Student: This site on glycine cleavage system H protein mixes acidic, basic and greasy side chains. How can a nanobody cover the nonpolar surface while satisfying the charges around it?

Target: MSLPESFSYSEDHEWIDAIADSAAGATVKVGITSVATDRLGEVVFAELPQVGDSVEAGETCGEVESTKSVSDLYSPVTGTVTAVNDAVHDDYSIINNDPFGDGWLFEVEVESVGKLLTADEYAEANGV

Starting nanobody: QVQLQESGGGLVQAGGSLRLSCAASGSRHIMDEMGWYRQAPGKQRELVAVIDSGGTIYADSVKGRFTISRDNAKNTVYLQMDSLRPEDTAVYYCNAIDAKKFLAEYWGQGTQVTVSS

Tutor: Both the structures and the binding outcomes here are computed, not measured. Numbering runs sequentially along each chain, not by an antibody scheme. The binder starts with Arg28 and His29 of CDR1 against the target's Tyr74, while CDR3 sets Phe102 between a helix and neighbouring strands.

Student: How would you categorise K101S, in CDR3?

Tutor: As affinity-enhancing in the prediction, so it is kept. Lys101 forms a salt bridge with the target's Asp12, whereas serine only grazes His13, Arg39 and Ser71. The contacts don't explain the gain; perhaps a small residue suits the loop.

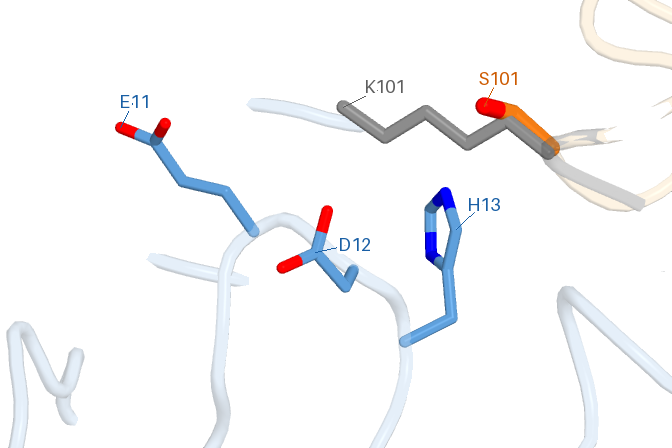
K101S near the target's Glu11, Asp12 and His13, with the old side chain gray, the new one orange and target residues blue. Each close-up shows one of several predicted models, with close polar atoms joined by dashes; only those that persist from model to model count as bonds in the text.

Student: Does F102Y impair binding?

Tutor: No, predicted binding is about the same, and phenylalanine stays. Both rings rest on the target's His13, Ile32, Ala36, Leu40 and Ser71. Tyrosine adds hydrogen bonds to Glu14 and the Asp72 backbone, which may only repay the cost of taking its hydroxyl out of water.

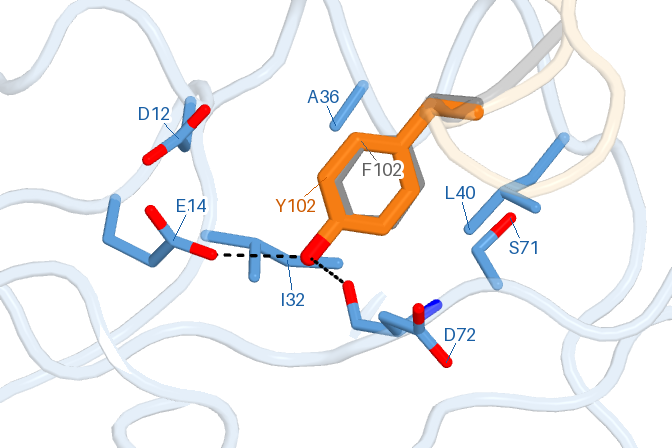
F102Y with the target's Glu14, Ile32, Ala36, Leu40 and Asp72.

Student: Does H29T/S101K make a better or worse binder?

Tutor: A far worse one, as modelled. His29 hydrogen-bonds to the target's Asp72 and Tyr74, and the variant has no reliable docked position. Since the starting design accommodates Lys101, I suspect the loss of histidine, though both edits may contribute.

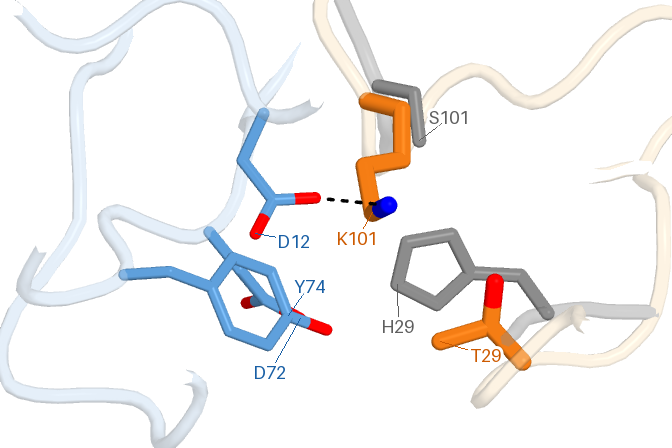
H29T/S101K with the target's Asp12, Asp72 and Tyr74.

Student: How does A104K bind compared with the best design so far?

Tutor: More weakly, by prediction. Ala104 of CDR3 just brushes the target's Arg39, and lysine puts a positive charge against it. Repulsion probably outweighs a new salt bridge between the binder's Lys100 and the target's Asp72.

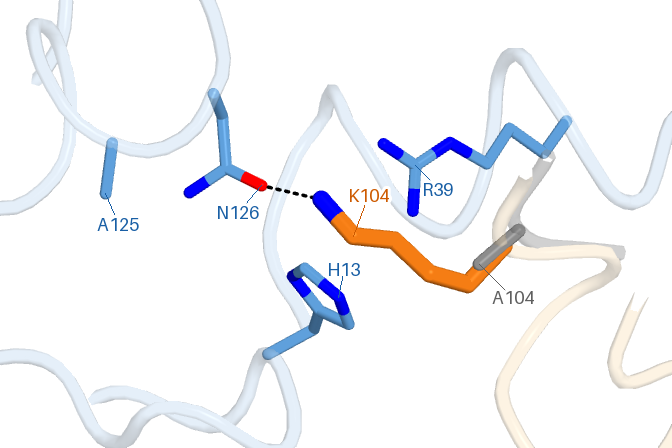
A104K with the target's His13, Arg39 and Asn126.

Student: Is K100Y/F102L favourable or unfavourable?

Tutor: Strongly unfavourable in the model, with no dependable arrangement of the complex. Lys100 pairs its backbone with the target's Asp72, and Phe102 fills the nonpolar pocket. Leucine may fill it poorly, but the two edits can't be separated.

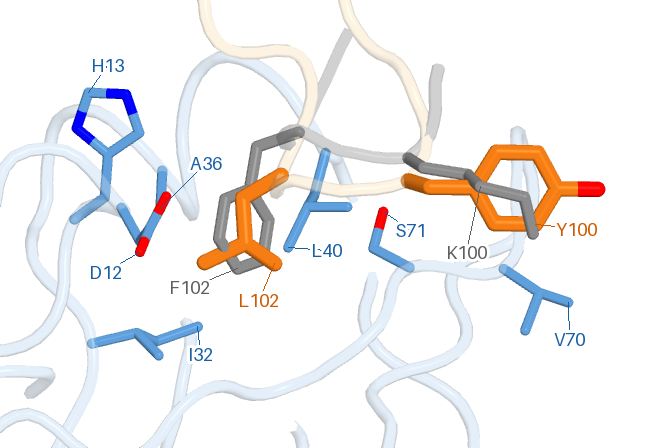
K100Y/F102L with the target's Ile32, Leu40, Val70 and Ser71.

Student: What does L103H do to the strength of the complex?

Tutor: It is predicted to weaken it greatly. Leu103 of CDR3 lies against the target's Arg39, Lys68 and Ser69, while the histidine variant cannot be placed with confidence. A polar ring may suit the hydrocarbon stems of those basic residues less well.

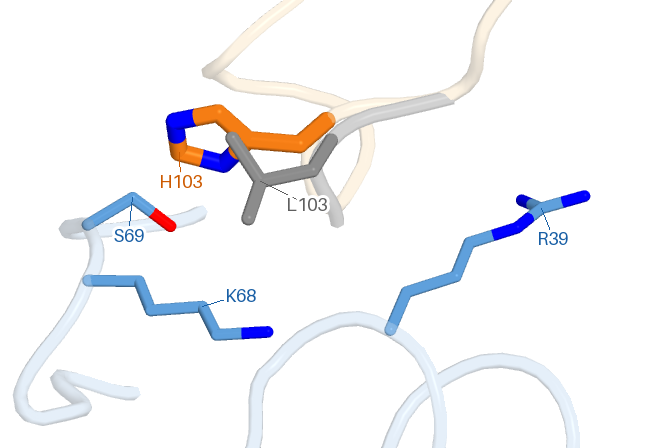
L103H, laid onto the earlier design's pose, with the target's Arg39, Lys68 and Ser69.

Student: Which category does F102W fall into?

Tutor: Affinity-neutral, as computed, so it is not adopted. Tryptophan keeps phenylalanine's contacts, reaches the target's Val64 and hydrogen-bonds to the Asp12 backbone. The binder's Ala99 gains a backbone bond to Ser69, but its Leu103 leaves Arg39. The pocket seems to accept a larger ring without rewarding it.

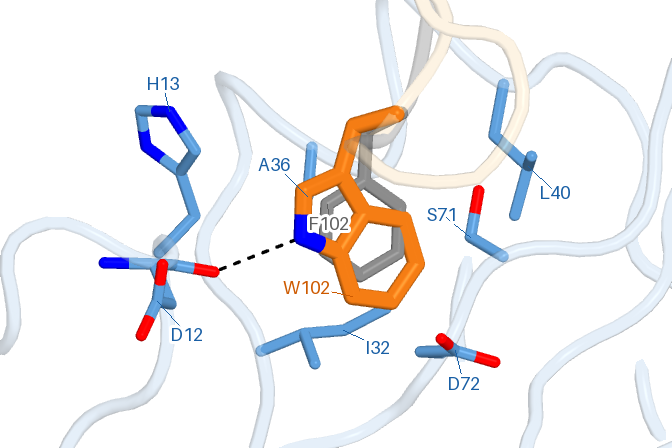
F102W with the target's Asp12, His13, Ile32, Ala36 and Leu40.

Student: Is binding impaired by L103Q?

Tutor: Yes, predicted binding falls. Glutamine trades leucine's packing for a hydrogen bond to the target's Ser69, and the binder's Phe102 picks up Arg39. As with histidine, polarity seems a poor substitute for nonpolar contact here.

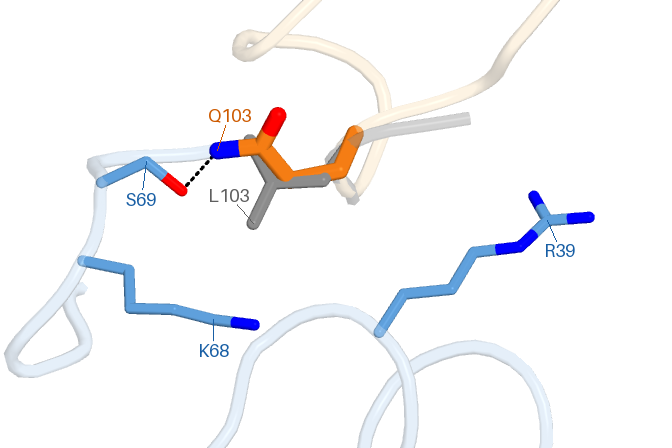
L103Q with the target's Arg39, Lys68 and Ser69.

Student: Is the binder better or worse with F102I?

Tutor: Much worse, the prediction says, and no trustworthy binding geometry emerges. Isoleucine is greasy too, but shorter and branched near the backbone, so it probably cannot span His13 to Leu40 on the target as a flat ring does.

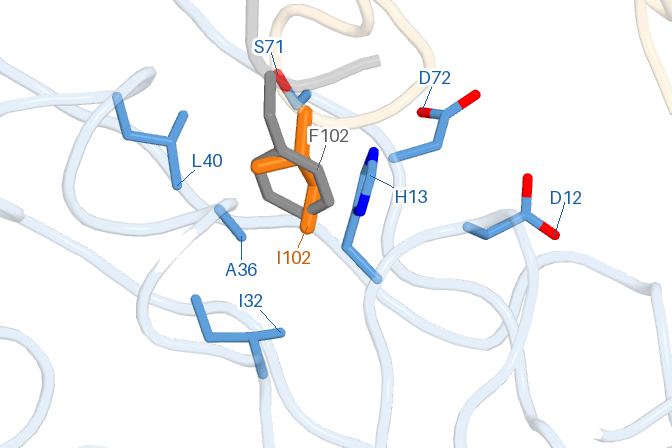
F102I with the target's His13, Ile32, Ala36 and Leu40.

Student: How does K100G/F102M compare with the best design so far?

Tutor: It is expected to bind more weakly. Gly100 keeps the backbone pairing with the target's Asp72. Met102 still touches Ile32, Ala36 and Leu40 but loses the ring's packing on His13 and Ser71. Either that loss or glycine's flexibility could be responsible.

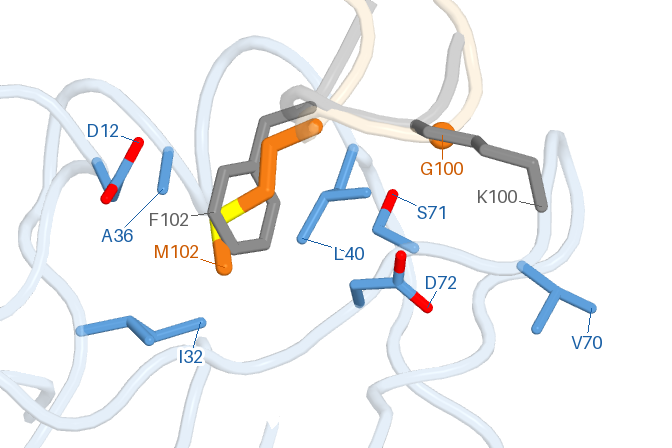
K100G/F102M with the target's Ile32, Ala36, Leu40 and Asp72.

Student: Is S101Y favourable for binding, or unfavourable?

Tutor: Very unfavourable, as modelled. Serine makes only glancing contact with the target, and with tyrosine no convincing complex forms. Taken with lysine's result, this suggests that bulk is unwelcome here.

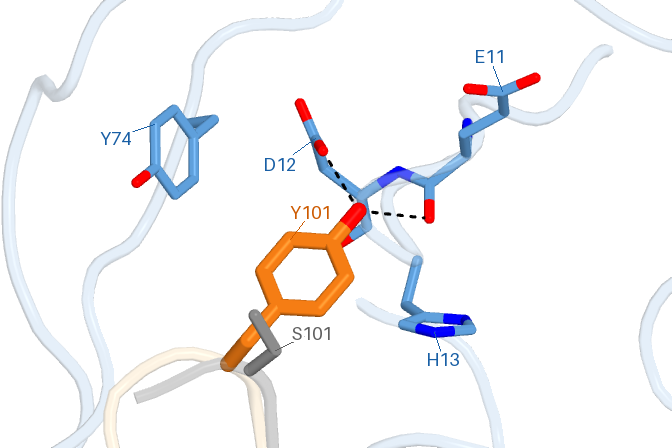
S101Y with the target's Glu11, Asp12, His13 and Tyr74.

Student: How does H29Y/A104W affect the strength of the complex?

Tutor: It weakens the predicted complex sharply, leaving its geometry uncertain. The pair removes the histidine that bonds to the target's Asp72 and Tyr74, and replaces the small alanine near Arg39 with a bulky ring. Either could be to blame.

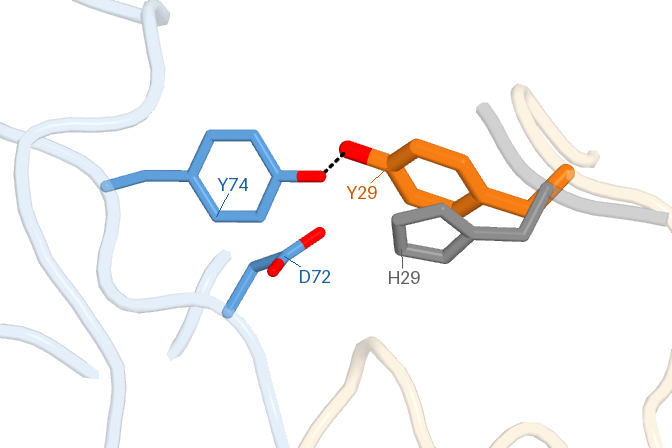
H29Y with the target's Asp72 and Tyr74.

Student: How would you classify K100R/F102Y?

Tutor: As affinity-enhancing by prediction, and both edits carry forward. Arg100 keeps lysine's backbone pairing and adds salt bridges to the target's Glu63 and Asp72. Tyr102 holds the pocket and touches Arg39, which the binder's Leu103 releases. F102Y alone is neutral, so arginine's broad charged tip is the likelier cause, though the two may cooperate.

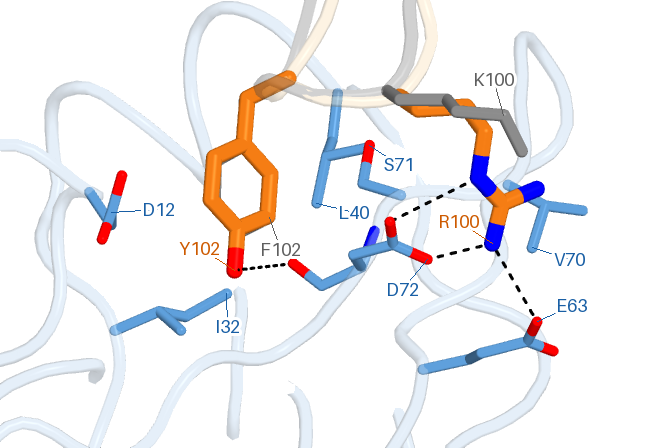
K100R/F102Y with the target's Ile32, Leu40, Glu63 and Asp72.

Student: Does A104M impair binding?

Tutor: No, it improves predicted binding and joins the best design so far. Where alanine hardly reaches the target, methionine packs on His13, Val35 and Arg39, apparently offering lysine's length without its charge. The binder's Tyr102 lets go of Arg39, while its Gln1, Arg28 and Ala99 gain contacts with Glu11, Asp12 and Ser69, respectively.

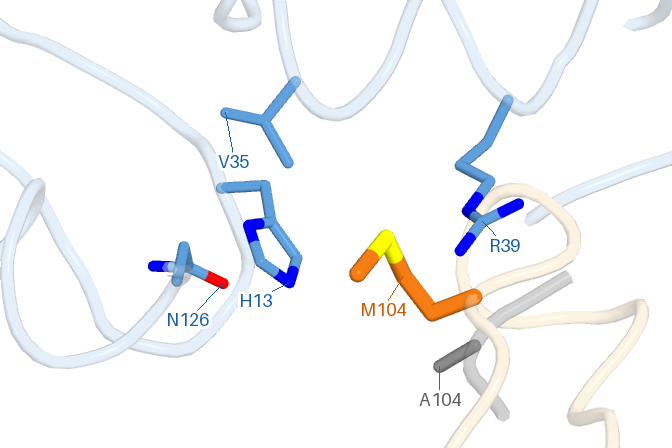
A104M with the target's His13, Val35, Arg39 and Asn126.

Student: Does H29F/R100K give a better binder or a worse one?

Tutor: A far worse one in the prediction. Phe29 rests on the target's Tyr74 but cannot make histidine's hydrogen bonds, and Lys100 loses the salt bridges to Glu63 and Asp72. The binder's Arg28 and Ala99 also give up their newly gained contacts. Neither edit is isolated.

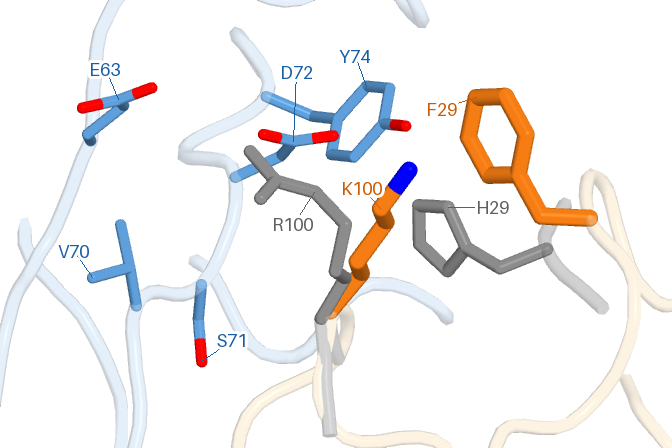
H29F/R100K with the target's Glu63, Asp72 and Tyr74.

Student: How does R28S bind relative to the best design so far?

Tutor: Far more weakly, as computed. Arg28 forms a salt bridge with the target's Asp12, packs on Tyr74 and hydrogen-bonds to the Gly58 backbone. Serine only skims Tyr74, seemingly lacking both reach and charge. A new bond from the binder's Arg100 to the target's Val70 backbone does not compensate.

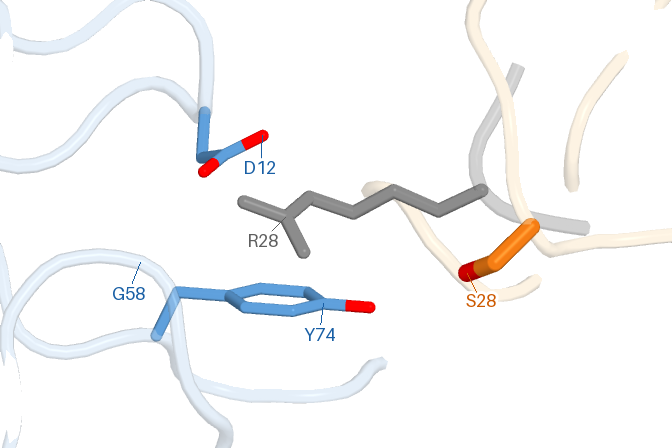
R28S with the target's Asp12, Gly58 and Tyr74.

Student: Which design is best overall?

Tutor: The one carrying K100R/K101S/F102Y/A104M, predicted to bind far better than the start, with a confidently modelled interface.

Its sequence: QVQLQESGGGLVQAGGSLRLSCAASGSRHIMDEMGWYRQAPGKQRELVAVIDSGGTIYADSVKGRFTISRDNAKNTVYLQMDSLRPEDTAVYYCNAIDARSYLMEYWGQGTQVTVSS

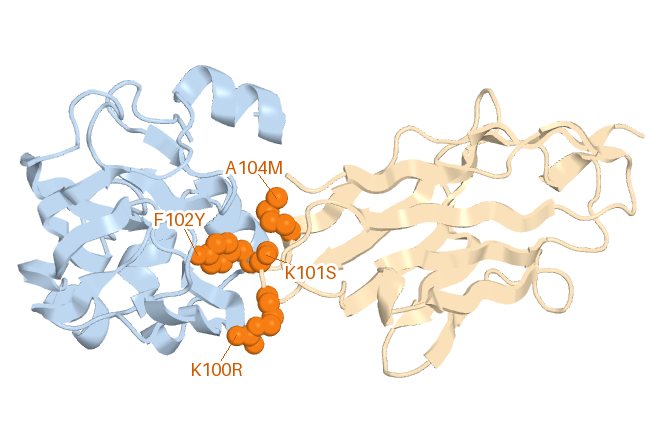
The whole final complex, with the target pale blue, the binder pale orange and side chains that differ from the start as orange spheres.

Student: So what does this target want from a binder?

Tutor: The predictions favor an aromatic ring at binder position 102, in the pocket lined by the target's His13, Ile32, Ala36 and Leu40. Around it they favor a small residue at 101, leucine at 103 against Lys68 and Ser69, and uncharged methionine at 104 along the helix. Arginines at 28 and 100 meet the target's acidic groups, and the binder's Glu105 pairs with the target's Arg39. His29 looks worth keeping, although it is only ever replaced alongside another edit.

The predictions discourage shortening Arg28, adding bulk at 101, replacing the ring at 102 with an aliphatic chain, making 103 polar, and putting a positive charge at 104 beside the target's Arg39.